# Shaping a nanobody against a bacterial YCII-related protein

An arginine stands out at this site: a long, positively charged side chain on a strand, with hydrophobic residues and polar loops nearby. It belongs to our target, a bacterial YCII-related domain-containing protein.

Here is the target: MERLIKHLRYSLILMGLLFSMVAKADVWGSPKVKTYYSENKEFKLDFDPNEGASNNRQVAMDSNPNYDKSLAEKLGGDDYGMKSYFLVILKTGTNATTDQELIRESFRGHLDNINKLVSEEKMVVAGPLGSNDKNYRGIFILNNIASIEEAKEVLQTDPAINNGLLDYEIFTWYGSAALPEYLPAADKIWKLKP

And here is our starting nanobody: QVQLQESGGGLVQAGGSLRLSCAASGSFSGLYNRGWYRQAPGKEREFVATIDFLGKLDYADSVKGRFTISRDNAKNTVYLQMNSLKPEDTAVYYCAVGYAFVNLKAGEYLYWGQGTQVTVSS

Co-folded model of the target and the binder:
Amino acid sequence: MERLIKHLRYSLILMGLLFSMVAKADVWGSPKVKTYYSENKEFKLDFDPNEGASNNRQVAMDSNPNYDKSLAEKLGGDDYGMKSYFLVILKTGTNATTDQELIRESFRGHLDNINKLVSEEKMVVAGPLGSNDKNYRGIFILNNIASIEEAKEVLQTDPAINNGLLDYEIFTWYGSAALPEYLPAADKIWKLKP
Amino acid sequence: QVQLQESGGGLVQAGGSLRLSCAASGSFSGLYNRGWYRQAPGKEREFVATIDFLGKLDYADSVKGRFTISRDNAKNTVYLQMNSLKPEDTAVYYCAVGYAFVNLKAGEYLYWGQGTQVTVSS
């Protein structure tokens, strides 16, 4: 029971009903994609720390033969290559205006503000959600923001948020420090501006 | 600025079919969600069908199973196939377009067409 429950806990985290980047329970999916929760099997060496008393075998710290110290420091990754971000879920705000020109101007400014924040390295992901029954409209992932208070100030620079057409829910989110590395490639693959 | 033009309306007997088209011209940057609305005389404009930027379809309960929304992105055109028409479907039908991140059912459309009359005789 206890051992099975412990395995189920790790399995649930590993399988992560939050396995957002790839499909679910059985497709952990692309062999080239790792989550730090899903692949404790990446340990290659037993590390035998001078632990005390009862267990003489030390857990060896795995080494990554591909480790690039300069890149890890540039990206601000911890020892697991991870960092903290803010995940923002955009939702319908309380401003129920029917002023079509204000709506157009606000959402034009919303798109301009996204581009500005990406260029300032304060935002790394932005995208709309498909139609849904929760009034969730899109997501941001914010980068290089020191506190939730600063994140909220940054969000208020978006005219659609500032005037209440959009609202949001915000969370700390632990993700790969390499996340921004997609941006140069992303700029090479579009034909028409969204 | 975007111009939307509906076509395909007309007079039809109850039980008949019509296919509406809505061609869009102008700049479409960010304008991927499409919808159909209708307004009968003396009534409020009401939701009929939407197709979102991912292709997810939604319908008013009164038309489910009878109407089908579809689109041709290469032609910037959205369609409404209307089958098993009833006299209560008589209305002016409007198409609309909005940003991917707006709520189409809440009426956050940015541009509307001029409308096309559909009349269903008993």

All the structures and binding outcomes we discuss are computed predictions, not measured results. Residues are numbered sequentially along each chain, without an antibody numbering scheme.

At the start, the binder's CDR2 loop lies along target residues P128 to S131, while CDR3 reaches from the helix carrying target F107 to that arginine, R137. A script chooses mutations in the binder and applies them to the best design so far, our baseline.

## Design 1

We begin in CDR3, with G to S at position 107 and E to Y at position 108. The modelled interaction is essentially unchanged. A salt bridge to target R137 gives way to tyrosine resting against target A96, and the serine finds no lasting partner. Gains and losses may cancel, and we keep the starting baseline.

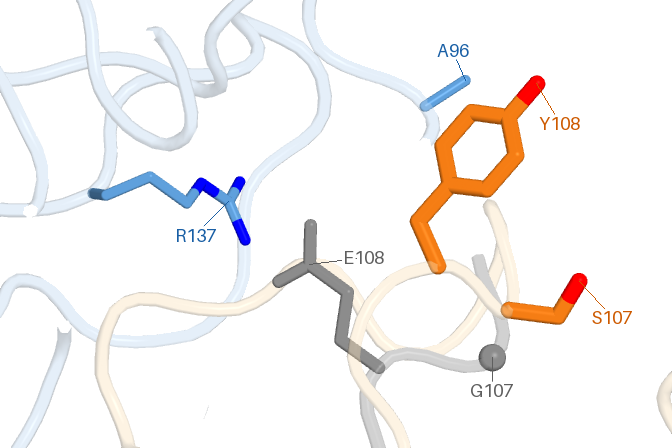
G to S at position 107 and E to Y at position 108 near target A96 and R137, with old side chains gray, new ones orange and target residues blue. Only one of the repeated predictions is pictured each time, with dashes for its possible hydrogen bonds; the description keeps to bonds found in a majority of the models.

## Design 2

Next come N to D at position 103 and E to Q at position 108, and the modelled interface improves. The aspartate settles against target R137, which asparagine only grazed, while glutamine trades the salt bridge for a hydrogen bond to the backbone of target L165. The negative charge may be better placed at 103. Both mutations enter the baseline.

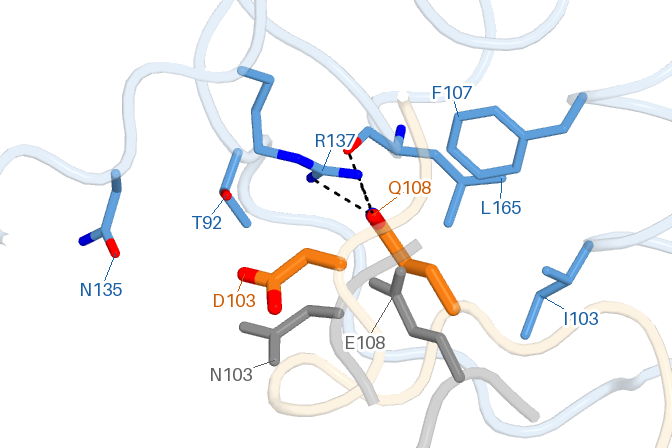
N to D at position 103 and E to Q at position 108, with target R137 and L165.

## Design 3

With D to T at position 52 and Y to E at position 99, the modelled interface deteriorates sharply. In the baseline, binder D52 hydrogen-bonds to the side chain and backbone of target S131, and binder Y99 leans on target L111. The variant cannot be placed reliably, so we cannot tell which change matters.

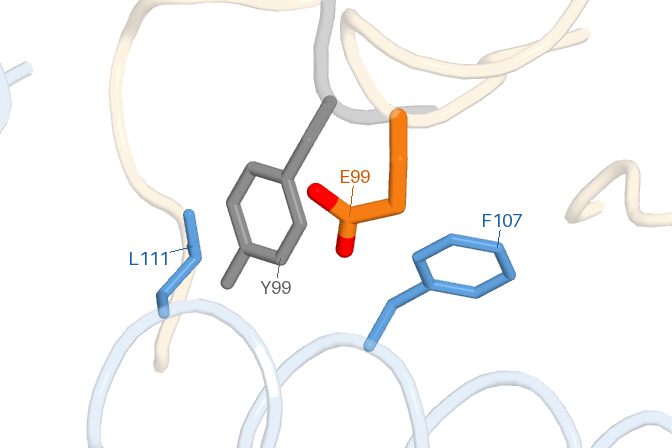
Y to E at position 99, beside target F107 and L111.

## Design 4

D to A at position 52, paired with D to N at position 103, is strongly disfavored by the calculation. Again, no dependable binding geometry emerges. The starting design tolerates asparagine at 103, so suspicion falls on the alanine, whose methyl group cannot hydrogen-bond to target S131.

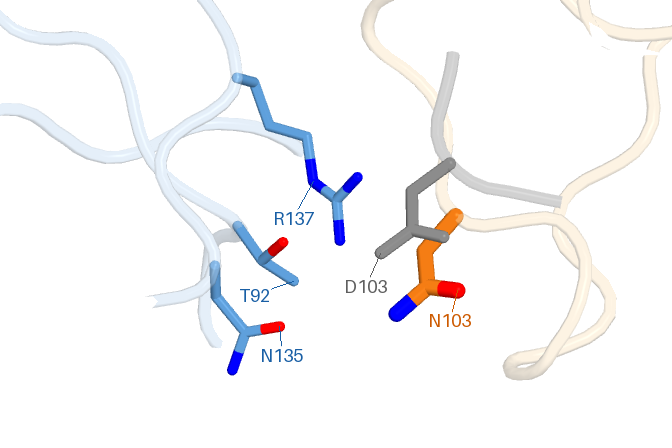
D to N at position 103, near target T92, N135 and R137.

## Design 5

Now take F to V at position 53 and D to T at position 103. The modelled interaction gets weaker. The binder's phenylalanine covers target P128, L129 and G130, a stretch valine hardly reaches, and threonine only brushes target R137. New contacts elsewhere apparently fail to compensate.

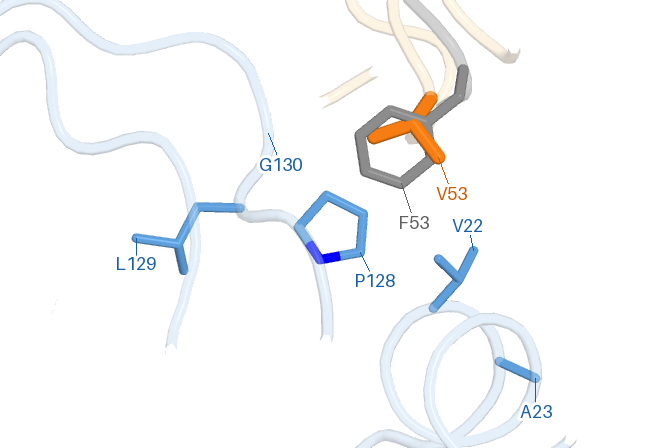
F to V at position 53, facing target P128, L129 and G130.

## Design 6

Y to S at position 99 and V to M at position 102 give what is expected to be a stronger binder. Serine gives up the contact with target L111. Methionine keeps valine's contact with target F107, and its backbone gains a hydrogen bond to target R137. Perhaps CDR3 now sits more comfortably against the strand. We carry both mutations forward.

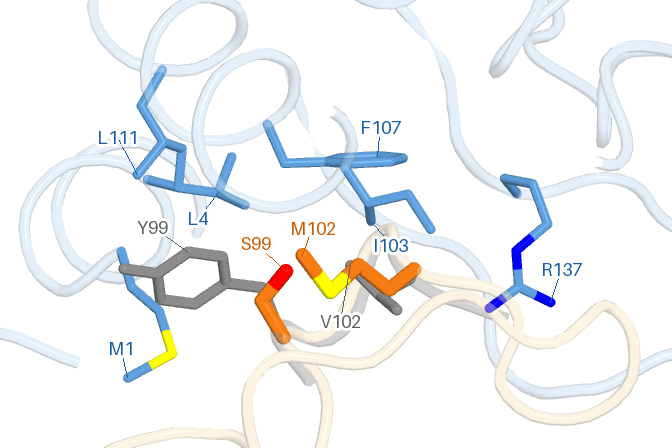
Y to S at position 99 and V to M at position 102, with target F107, L111 and R137.

## Design 7

Here we have D to T at position 52 and F to I at position 101. The modelled interaction gets much weaker. Isoleucine loses most of the ring's contacts in the pocket around target L90, H110 and P128, and the binder shifts. Both position 52 and binder K56 lose their hydrogen bonds to target S131, so two anchors seem to suffer together.

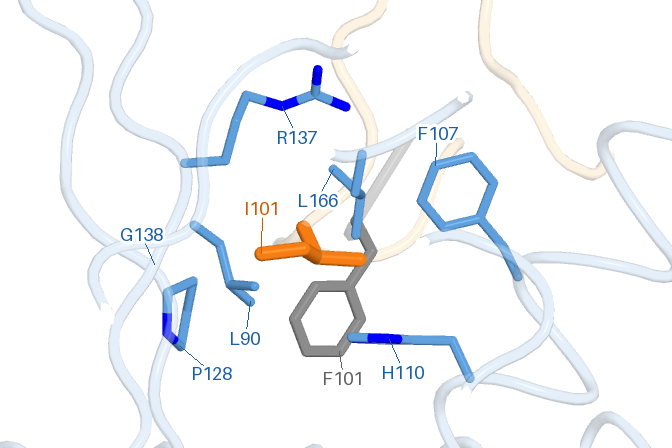
F to I at position 101, among target L90, F107, H110 and P128.

## Design 8

Combine Y to V at position 32 with F to V at position 53, and the modelled interface deteriorates. Position 32, in CDR1, has no consistent target contact either way, while valine at 53 again lets go of target P128 to G130. That points to the missing phenylalanine, although an indirect CDR1 effect remains possible.

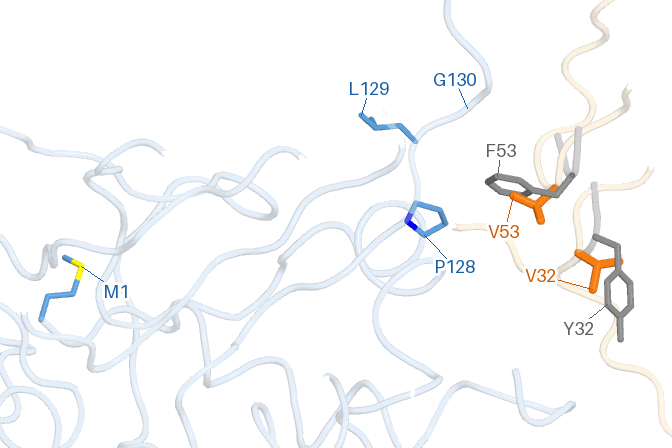
Y to V at position 32 and F to V at position 53, with target P128 to G130.

## Design 9

The next pair, F to L at position 101 and D to W at position 103, is disfavored by the calculation. Leucine retains only target H110 and P128 from the pocket. Tryptophan loses the hydrogen bond that aspartate makes to target T92 in this baseline, and the binder moves. Bulk at 103 seems a poor substitute for a filled pocket.

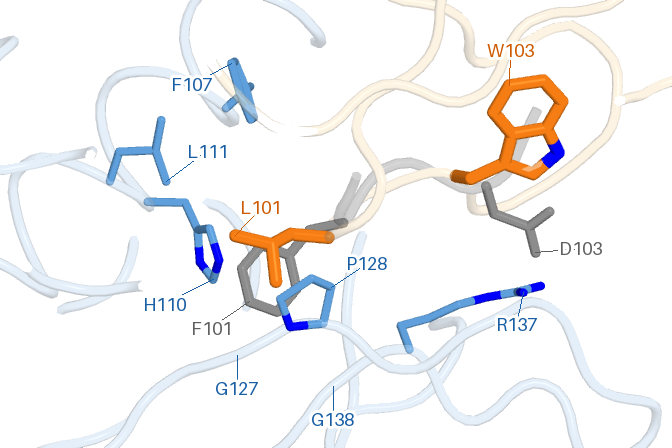
F to L at position 101 and D to W at position 103, near target H110, P128 and R137.

## Design 10

F to D at position 53 comes with A to N at position 100. This is expected to be a far weaker binder. Both original residues rest on target P128, whose nonpolar ring plausibly makes a poor partner for polar replacements. With no trustworthy arrangement of the complex, that remains conjecture.

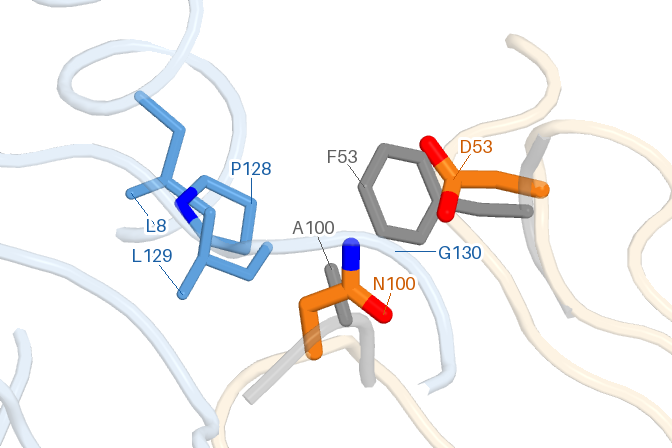
F to D at position 53 and A to N at position 100, overlaid on the baseline pose near target P128 to G130.

## Design 11

With F to W at position 101 and M to L at position 102, the modelled interaction gets stronger. The larger ring leaves target F107 but adds target I114, A126 and F140 to its pocket contacts. Leucine meets target L166 and keeps the backbone hydrogen bond to target R137, where binder A100 now bonds in place of residue 101. Fuller packing is a likely explanation, and the pair joins the baseline.

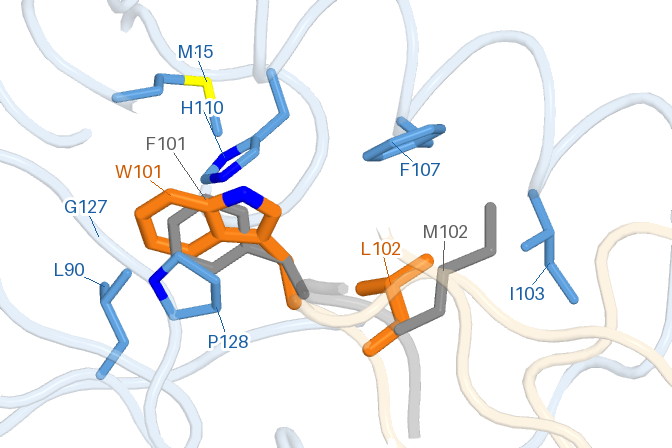
F to W at position 101 and M to L at position 102, with target L90, F107, H110 and P128.

## Design 12

After F to N at position 53 and L to Y at position 102, the modelled interface deteriorates badly. Tyrosine actually touches more of the target, adding I103, F107 and L165. But asparagine abandons target P128 and L129, and binder D103 and Q108 lose their hydrogen bonds. Extra packing apparently cannot repay those losses.

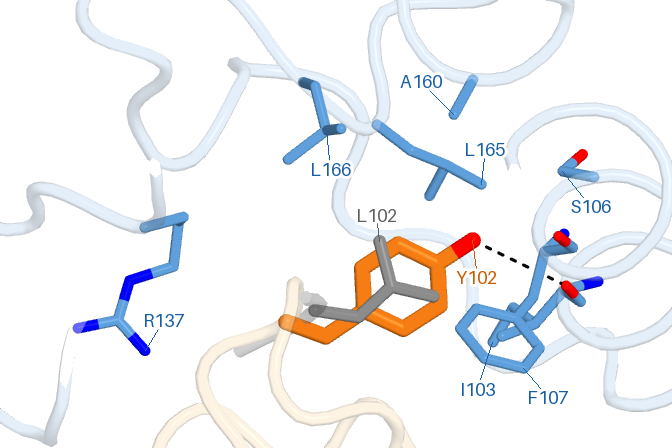
L to Y at position 102, among target I103, F107, L165 and L166.

## Design 13

In CDR2, L to N at position 54 and K to L at position 56 make the modelled interaction weaker. Position 54 merely skims target G130 before and after. Leucine at 56 still touches target S131 but lacks lysine's hydrogen bond to its backbone, which is the likelier cost.

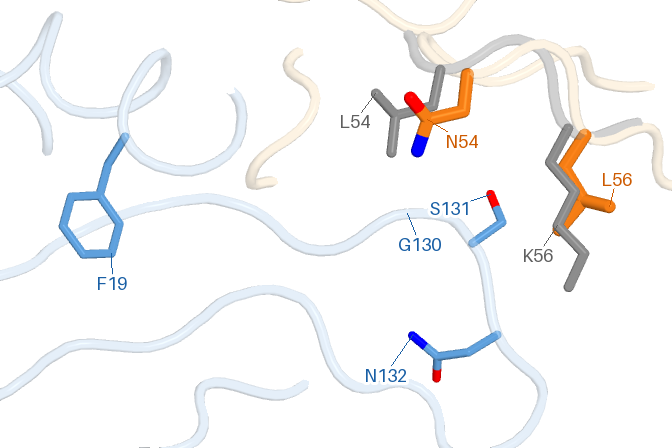
L to N at position 54 and K to L at position 56, beside target G130 and S131.

## Design 14

Consider D to S at position 52 and S to T at position 99. The calculation heavily disfavors them. Position 52 and binder K56 both lose their hydrogen bonds to target S131, and threonine loosens contact with target F107. As in design 7, we may infer that aspartate helps position the lysine as well as gripping the target.

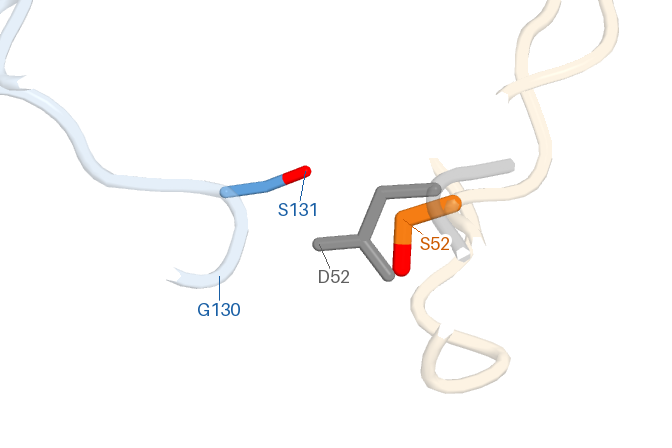
D to S at position 52, next to target G130 and S131.

## Design 15

F to L at position 53 and W to N at position 101 leave the modelled interaction far weaker. Leucine holds target P128 but loses L129. Asparagine hydrogen-bonds to target H110, yet tryptophan's broad packing disappears, along with two backbone bonds to target R137. Even a new salt bridge from binder D103 to that arginine seems unable to offset this.

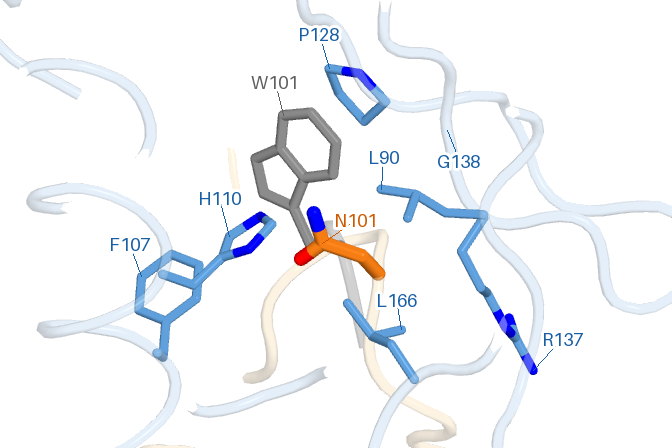
W to N at position 101, with target L90, H110, P128 and L166.

## Design 16

Now we have W to F at position 101 and D to F at position 103, and the modelled interface deteriorates steeply. The smaller ring at 101 reaches only target H110, G127 and P128. Phenylalanine at 103 still lies against target R137 but cannot hydrogen-bond to target T92. Both losses probably contribute.

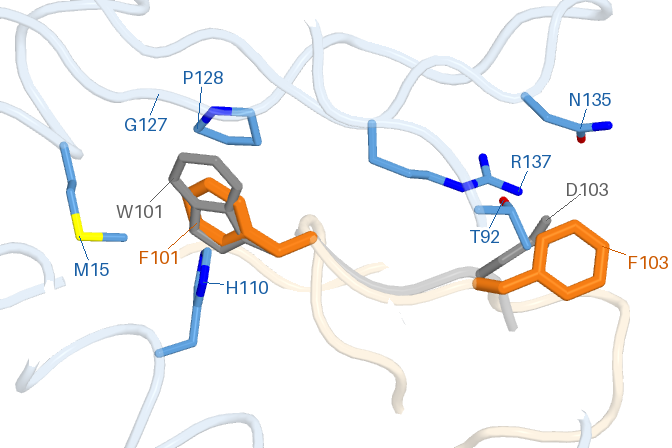
W to F at position 101 and D to F at position 103, near target T92, H110 and R137.

## Design 17

The design with S to Y at position 99 and W to Y at position 101 is expected to be a weaker binder. Binder Y99 adds contact with target L111, and binder Y101 hydrogen-bonds to the backbone of target G127. However, it misses target I114, A126 and F140, suggesting that filling the pocket matters more.

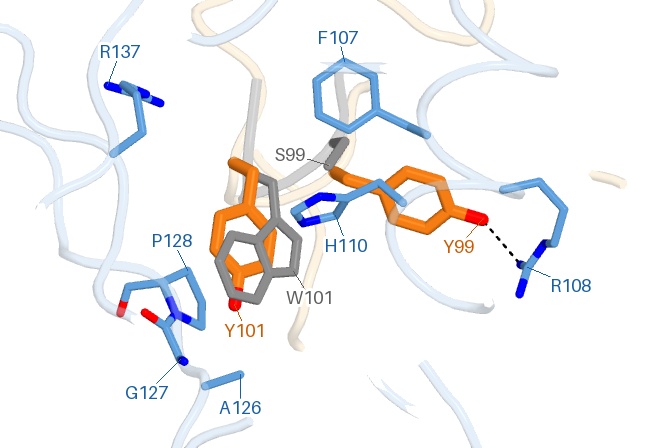
S to Y at position 99 and W to Y at position 101, with target F107, H110 and G127.

## Design 18

Y to D at position 109 and Y to F at position 111 leave the modelled interaction about level. Aspartate gains a hydrogen bond to target Q100, with no evident benefit. Phenylalanine lies against target R104 just as tyrosine does, so that hydroxyl looks dispensable. The baseline stands.

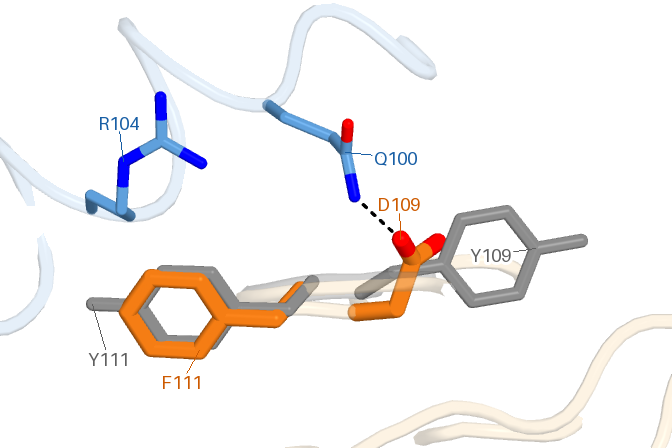
Y to D at position 109 and Y to F at position 111, beside target Q100 and R104.

## What this target wants

Our best overall is design 11: QVQLQESGGGLVQAGGSLRLSCAASGSFSGLYNRGWYRQAPGKEREFVATIDFLGKLDYADSVKGRFTISRDNAKNTVYLQMNSLKPEDTAVYYCAVGSAWLDLKAGQYLYWGQGTQVTVSS

It carries S99, W101, L102, D103 and Q108, accumulated through designs 2, 6 and 11. Its interface is confidently modelled, and it is expected to be a much stronger binder than the starting nanobody.

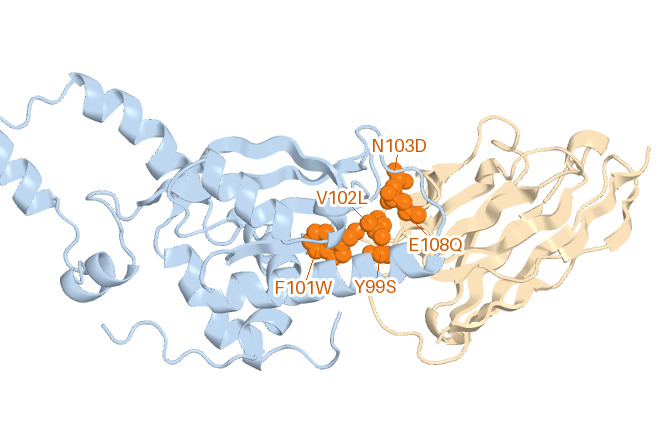
The final complex, with the target pale blue, the binder pale orange and side chains that differ from the start as orange spheres.

Because the mutations come in pairs, our lessons about single positions are inferences. In CDR3, the predictions favor a large aromatic at binder position 101, with tryptophan best filling the pocket lined by target L90, H110, I114 and F140. On either side, binder A100 and L102 offer backbone hydrogen bonds to target R137. Small serine suits position 99, while aspartate at 103 and glutamine at 108 supply hydrogen bonds to target T92 and L165. Binder L110 and a ring at 111 cover target R104.

In CDR2, the predictions favor keeping binder F53 against target P128 and L129, and binder D52 and K56 bonded to target S131. They argue against shrinking the rings at 53 and 101, replacing the aspartate at 52, or putting a bulky aromatic at 103, even when new contacts appear elsewhere.